Designing a minibinder for an SCP2 domain-containing protein

The target is an SCP2 domain-containing protein from Euteleostomi.

Target sequence: MRRSAAGHRRSDSLGAGRDDAVRSQTGGLQSDLVFAEIGRRIRDAGQELVKKVNAVFGWEISRDGRTVREWTMDLKTGGGSLRSGASKADVIFTVSDEDFMEVVKGKLNPQKAFFSGKLKVRGNIMLSQKLEAVLKDYAKL

Starting binder sequence: ESDFDFDAFIKEEEEMFEAGQELIKGLDPEDREKMAEKMSNLFNRMKKRLLEKNGVSFEEVMRRVPQ

The two are predicted to dock like this:
Amino acid sequence: MRRSAAGHRRSDSLGAGRDDAVRSQTGGLQSDLVFAEIGRRIRDAGQELVKKVNAVFGWEISRDGRTVREWTMDLKTGGGSLRSGASKADVIFTVSDEDFMEVVKGKLNPQKAFFSGKLKVRGNIMLSQKLEAVLKDYAKL
Amino acid sequence: ESDFDFDAFIKEEEEMFEAGQELIKGLDPEDREKMAEKMSNLFNRMKKRLLEKNGVSFEEVMRRVPQ
């Protein structure tokens, strides 16, 4: 028996449930979920992505105007990889967590985001046109 | 065998992206959003028409983008 056999706690009395603050202990970016899923897909089928993309993408995810996450998405060598942190990249995207999620959901077009300044691009800007191949099918997250 | 100059097309695309962003920087936030949408639609339409006219796919262009 691995769990408490009594498993059932009765209501602790009449306390009102005032602790409804929901907060992620890891810093709680919604984009973290997308990058985790991208990492899984690269592990499962990264060769196809490497063939399509053939580039290293850097990501700087911001909140309140500050970069709070860095990712390196290597879709150029081997079967590809995703890792936390900054490294040499062919193109680097800077975008807020909120705007990144809008792009992933298909509500914000990447090219429109670029022109409006919501998506900043350094390096080989033409590689930004491969973002759809990288980001498609994550709208459910 | 094609006369299509991929290098010139790629360079012109890069220049158009940069010029478009620079042009929009001077607008109010509200106008910037609407203009960004119009520019994106225009660039996509022009690109599609040019590639179709020359029998070139977008994949062919992206294979030629320097890494």
């Amino acid at each position: 028996m691995r769990r408490s056999a009594a498993g059932h706690r009765r209501s602790d009395s009449l306390g009102a449930g005032r602790d409804d603050a929901v907060r992620s202990q890891t810093g709680g970016l919604q984009s973290d979920l997308v990058f985790a899923e991208i990492g899984r897909r690269i592990r499962d089928a990264g060769q196809e992505l490497v063939k399509k993309v053939n580039a290293v993408f850097g990501w700087e995810i911001s909140r309140d105007g500050r970069t709070v996450r860095e990712w390196t998405m290597d879709l150029k060598t081997g079967g590809g990889s995703l890792r936390s942190g900054a490294s040499k990249a062919d193109v680097i995207f800077t975008v807020s967590d909120e705007d990144f999620m809008e792009v992933v959901k298909g509500k914000l077009n990447p090219q429109k985001a670029f022109f409006s300044g919501k998506l900043k691009v350094r390096g080989n800007i033409m590689l930004s046109q491969k973002l759809e191949a990288v980001l498609k099918d994550y709208a459910k997250l | 065998e094609s006369d299509f100059d991929f290098d010139a097309f790629i360079k012109e695309e890069e220049e158009m992206f940069e010029a478009g962003q620079e042009l929009i920087k001077g607008l109010d936030p509200e106008d910037r959003e609407k203009m960004a949408e119009k520019m994106s639609n225009l660039f996509n339409r022009m690109k599609k028409r040019l590639l179709e006219k020359n029998g070139v796919s977008f994949e062919e262009v992206m294979r030629r983008v320097p890494q």

All structures and changes in binding described here are computed predictions, not measurements.

Candidate 1 changes the binder's E to L at position 14, F to Y at position 58 and Q to V at position 67. E14, in helix 1, rests against target I125 and M126; F58, in helix 3, meets target Q129; and Q67, in the tail, touches target N54. Predicted affinity decreases sharply. The binder can no longer be placed reliably, so there are no contacts to show which mutation is responsible. The starting design stays.

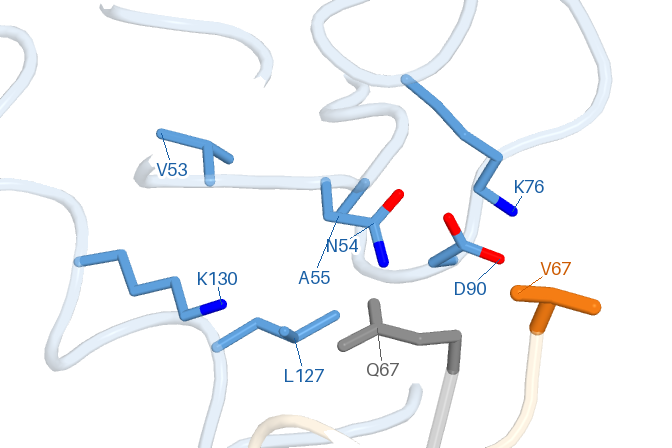
Q to V at position 67 near target N54, A55 and K76, with the old side chain gray, the new one orange and target residues blue. In every panel, a dashed line is a polar contact in that particular model; the discussion ignores those that don't recur across predictions.

Candidate 2 makes E to I at position 18 and Q to N at position 67. E18, in helix 1, has no lasting contact with the target, while Q67 lies against target N54. Predicted affinity increases, and both mutations are kept. I18 also lacks a steady partner, but N67 hydrogen-bonds to the backbone of target N54. The shorter side chain may position its amide better, though I18 could contribute too.

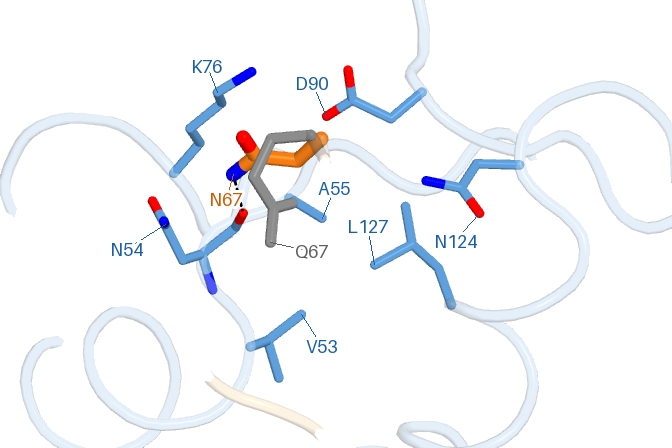
Q to N at position 67, beside target V53, N54 and L127.

Candidate 3 alters helix 2 with E to K at position 33 and F to L at position 43. E33 forms salt bridges with target K112 and K118, and F43 leans on target F115. Predicted affinity is about level with the best design so far, and neither mutation is adopted. K33 loses the salt bridges, as expected of a lysine facing lysines, while L43 still reaches F115. New contacts from binder R32 and N67 may offset the loss.

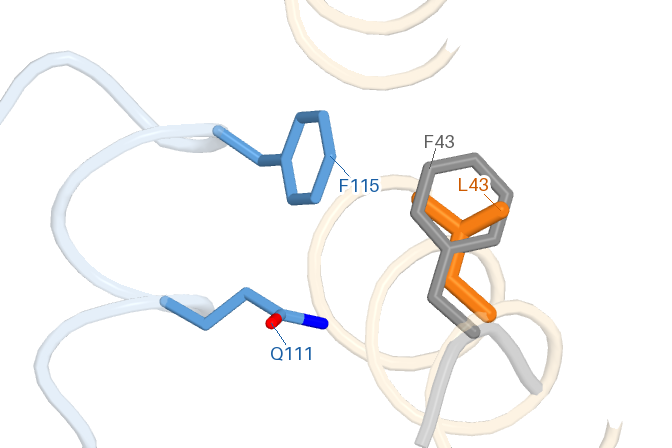
F to L at position 43, with target Q111 and F115.

Candidate 4 has one mutation, E to Y at position 13, where the helix 1 glutamate touches target M126. The result is an increase in predicted affinity, so Y13 carries forward. The tyrosine lies against target M126 and Q129 and hydrogen-bonds to Q111 and Q129. Its ring probably suits the nonpolar methionine better than a carboxylate does, while its hydroxyl reaches the glutamines. That appears to outweigh some contacts lost by binder E14 and F17.

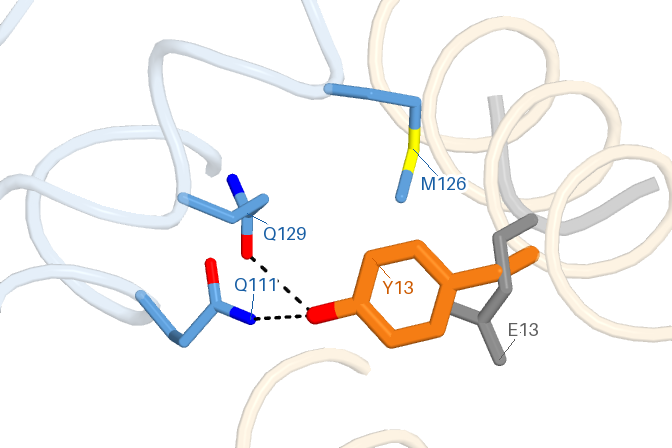
E to Y at position 13, among target Q111, M126 and Q129.

Candidate 5 pairs F to L at position 17 with Q to K at position 21, both in helix 1. F17 sits among target F114, F115, I125 and Q129, and Q21 touches F115. Predicted affinity increases, making this the best design so far. L17 keeps those partners except F115, and K21 lies against target F114. Leucine may fit more easily beside the binder's new Y13, and lysine's long carbon chain can cover an aromatic ring, but their effects cannot be separated.

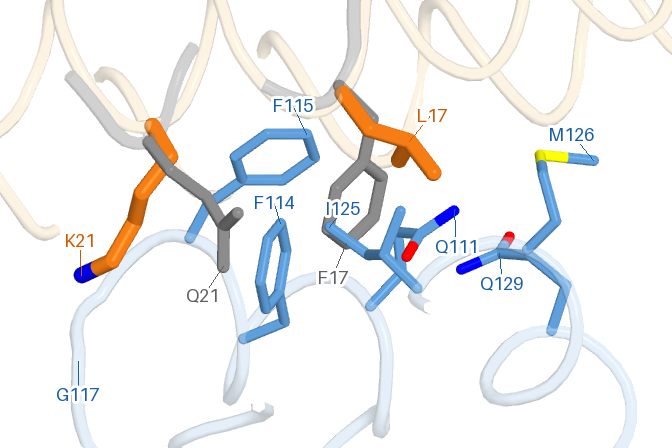
F to L at position 17 and Q to K at position 21, with target F114, F115, I125 and Q129.

Candidate 6 combines L to N at position 17, E to L at position 33 and M to F at position 62. L17 contacts target F114, I125 and Q129; E33 only grazes target K112, S116 and K118; and M62, in helix 3, meets target M126, Q129 and K130. A large decrease in predicted affinity rules the set out. N17 trades its packing for a hydrogen bond to target Q111, L33 touches target K112, and F62 stays on target Q129 and K130. Binder Y13 loses Q129. A polar amide in a largely nonpolar patch is a plausible cause, though it is not tested alone.

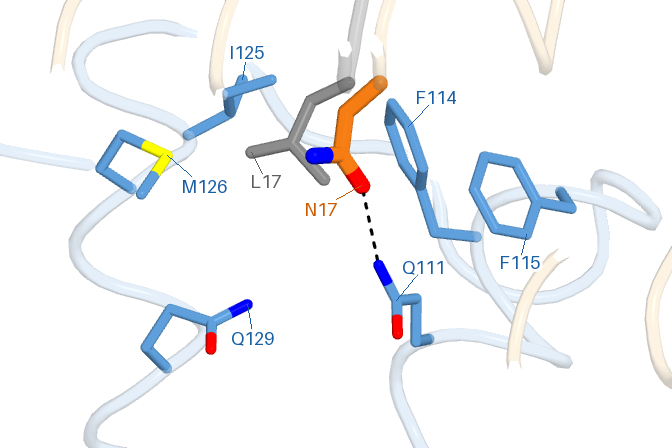
L to N at position 17, surrounded by target Q111, F114, I125 and Q129.

Candidate 7 tries R to A at position 32 and A to S at position 36 in helix 2. R32 touches target S116, and A36 nestles against target K112, F115 and S116. Predicted affinity is essentially unchanged, and the pair is not kept. A32 has no steady contact, while S36 retains F115 and S116 and hydrogen-bonds to the latter's backbone. The gains and losses may simply cancel.

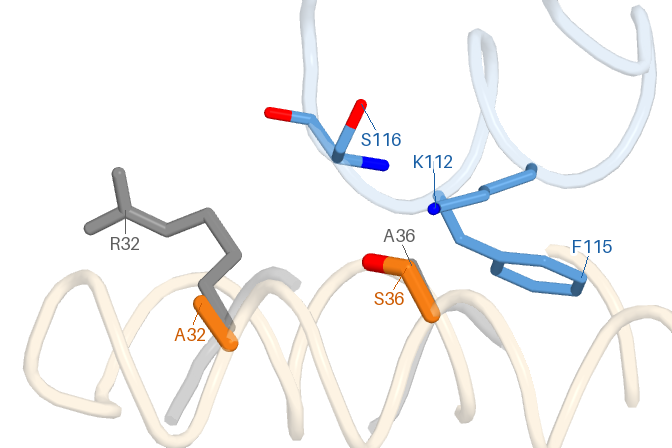
A to S at position 36 and R to A at position 32, with target K112, F115 and S116.

Candidate 8 introduces E to Q at position 37, F to I at position 43 and M to K at position 62. In helix 2, E37 rests on target K112 and F43 on target F115, while M62 spans target M126, Q129 and K130. Predicted affinity decreases steeply, and all three are dropped. None of the new residues holds a steady contact, and binder N67 lets go of target N54 and L127. Lost nonpolar packing on two helices could explain this, with the removal of E37's charge perhaps adding to it.

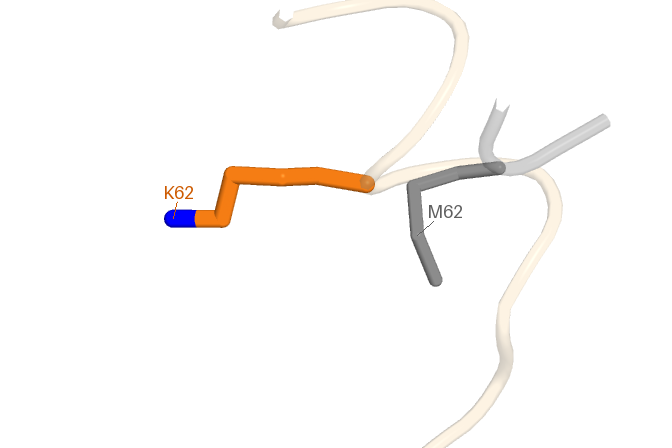
M to K at position 62, with the previous binder overlaid on the new pose.

Candidate 9 makes M to K at position 39 and F to Y at position 43. Both original helix 2 residues press against target F115. Here predicted affinity decreases greatly, and the mutations are discarded. No dependable model of the complex emerges. A charge and a hydroxyl are probably costly to bury around a phenylalanine ring, although either mutation might dominate.

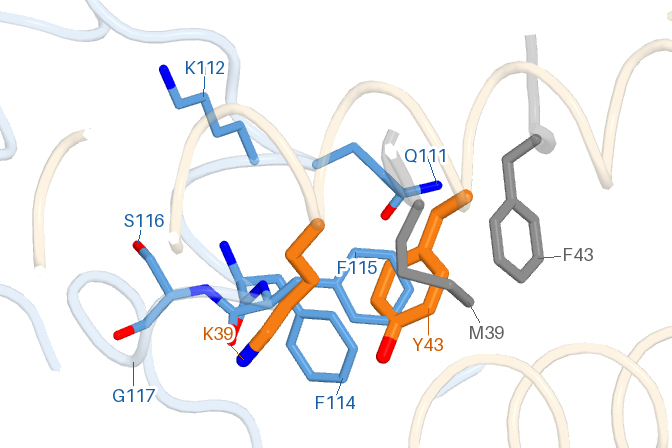
F to Y at position 43 and M to K at position 39, overlaid on the earlier pose near target Q111, F114 and F115.

Candidate 10 changes only F to K at position 43, replacing a ring that contacts target F115. Predicted affinity shows a large decrease, so F43 stays. The bound arrangement is too uncertain to read contacts from, but this time a single mutation is responsible. Since leucine is tolerated in candidate 3, the position likely needs a nonpolar side chain of suitable shape, not necessarily an aromatic one.

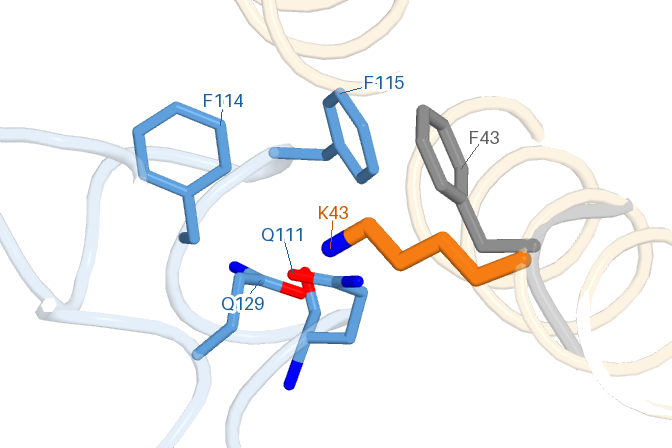
F to K at position 43, overlaid on the earlier pose with target Q111, F114, F115 and Q129.

Candidate 11 carries E to D at position 14 and K to L at position 21. E14 lies against target I125 and M126, and K21 against target F114. Predicted affinity holds roughly steady, leaving the best design so far in place. The shorter D14 only brushes its partners, while L21 maintains the F114 contact. New hydrogen bonds from binder helix 2 to target Q111 and F115 may compensate for the thinner packing.

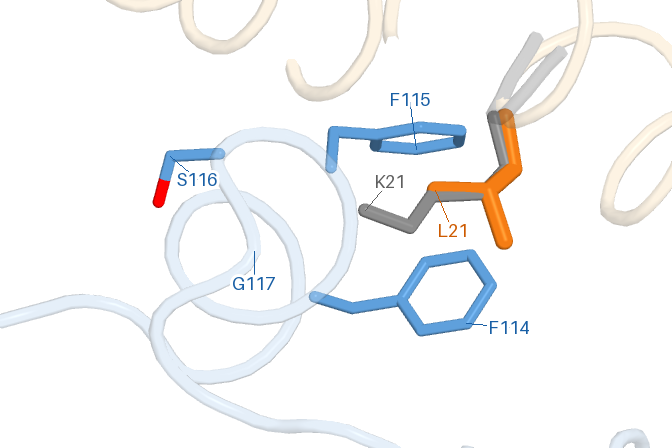
K to L at position 21, next to target F114, F115 and S116.

Candidate 12 tests I to T at position 24, a helix 1 site that touches target F115. There is no clear change in predicted affinity, and I24 is retained. Threonine still meets F115 and adds a hydrogen bond to its backbone. That bond may only repay the cost of taking a hydroxyl out of water.

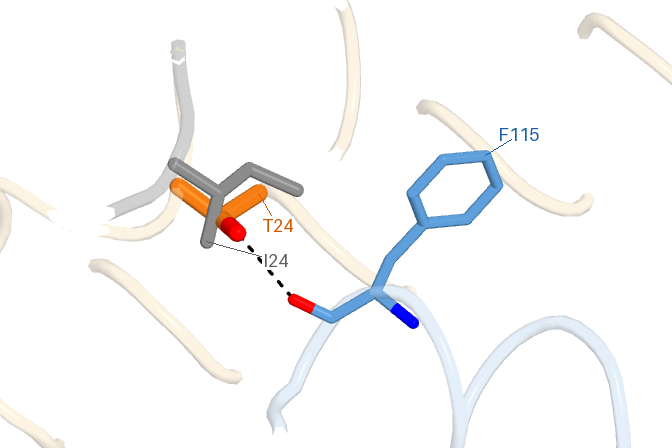
I to T at position 24, beside target F115.

Candidate 13 brings M to G at position 62 and P to A at position 66. M62 covers target M126, Q129 and K130, and the backbone of P66, in the tail, hydrogen-bonds to target N124. Predicted affinity decreases, so neither is kept. G62 offers just a backbone hydrogen bond to target K130, A66 switches to target N54, and binder N67 loses its own bond there. Removing a large side chain and a rigid proline probably costs packing and loosens this end of the binder.

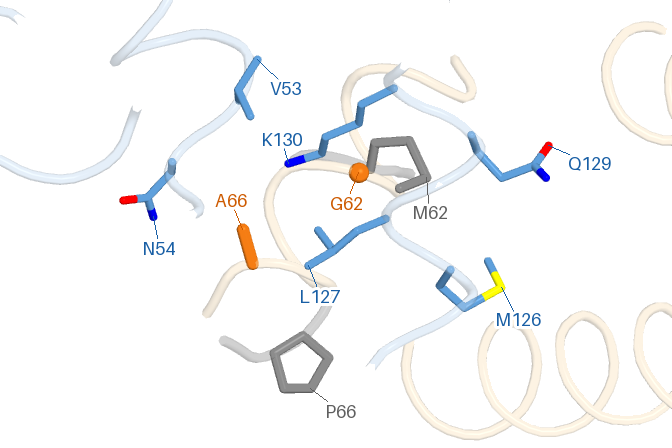
M to G at position 62 and P to A at position 66, with target N54, M126, Q129 and K130.

Candidate 14 consists of R to E at position 32, where arginine touches target S116. Predicted affinity decreases sharply, and R32 remains. E32 finds no steady partner, binder L17 loses target Q129, and binder N67 loses target L127. The local contacts do not explain so large an effect, since alanine also gives up S116 in candidate 7. One possibility is that another negative charge unsettles an already acidic stretch of the binder.

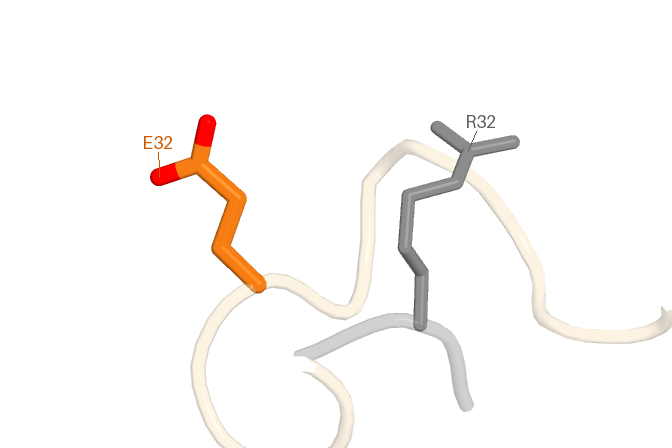
R to E at position 32, with the previous binder superimposed on the new pose.

Candidate 15 joins M to V at position 62 with N to Y at position 67. M62 contacts target M126, Q129 and K130, while N67 bonds to the backbone of target N54 and touches L127. The outcome is a large decrease in predicted affinity, and both are set aside. V62 keeps Q129 and K130, but Y67 leaves its old partners for target K76. Losing the tail's hydrogen bond may matter, as may valine's poorer fit to a helix.

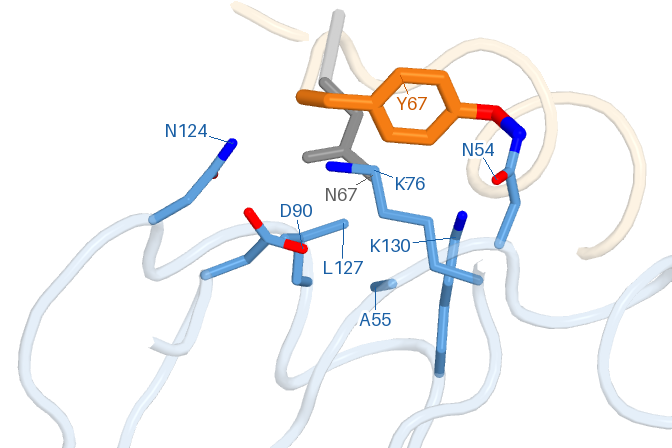
N to Y at position 67, near target N54, K76 and L127.

Candidate 16 makes E to D at position 33, M to E at position 35 and M to L at position 62. E33 skims target K112, S116 and K118; its helix 2 neighbor M35 has no lasting contact; and M62 meets target M126, Q129 and K130. Predicted affinity increases, and all three are kept. D33 forms a salt bridge with target K118, E35 stays out of the interface, and L62 lies against target Q129 and K130, with a backbone hydrogen bond to K130. Binder S40 and N44 gain hydrogen bonds to target Q111, though Y13 loses its bond to target Q129. Better charge pairing and a helix-friendly leucine may both help, but no mutation is isolated.

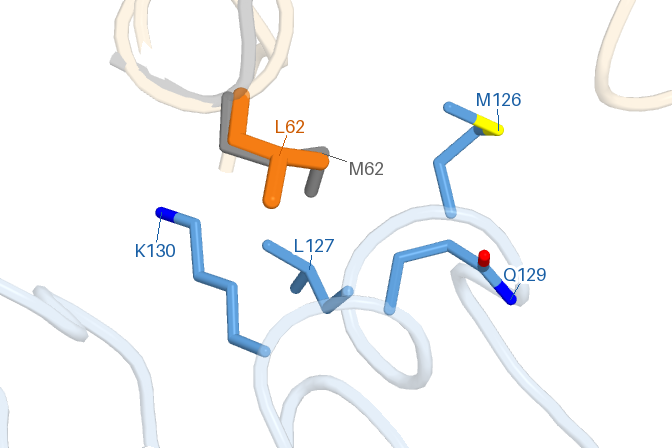
M to L at position 62, with target M126, L127, Q129 and K130.

Candidate 16 is the best design overall, with predicted affinity far above that of the start. It carries the new residues Y13, L17, I18, K21, D33, E35, L62 and N67.

Final binder sequence: ESDFDFDAFIKEYEEMLIAGKELIKGLDPEDRDKEAEKMSNLFNRMKKRLLEKNGVSFEEVLRRVPN

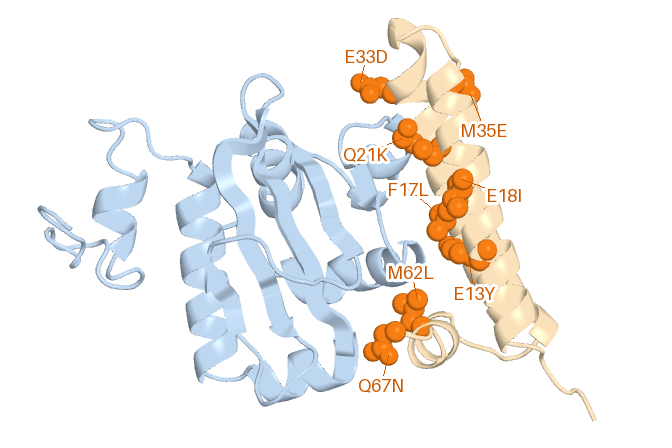
The final complex, with the target pale blue, the binder pale orange and side chains that differ from the start as orange spheres.

The predictions favor a binder that covers target F114 and F115 with nonpolar surface, supplied here by L17, I24, A36, M39, F43 and the carbon chain of K21. Binder I10, Y13, E14, I18 and V65 extend that cover over target I125, M126 and L127, with tyrosine at 13 the one gain traced to a single mutation. Against target Q129 and K130, the models favor an ample nonpolar side chain at binder position 62, such as leucine or methionine, alongside F58.

Around this core, the favored polar contacts are acidic binder residues at 33 and 37 facing target K118 and K112, S40 and N44 bonding to target Q111, and a P66 and N67 tail bonding to target N124 and N54. Extra hydrogen bonds from positions 24 and 36 bring no clear predicted gain. The clearest things to avoid are lysine at binder position 43 and glutamate at 32. With less certainty, because they come with other mutations, the predictions also disfavor asparagine at 17, lysine at 39, glycine or lysine at 62, and valine or tyrosine at 67.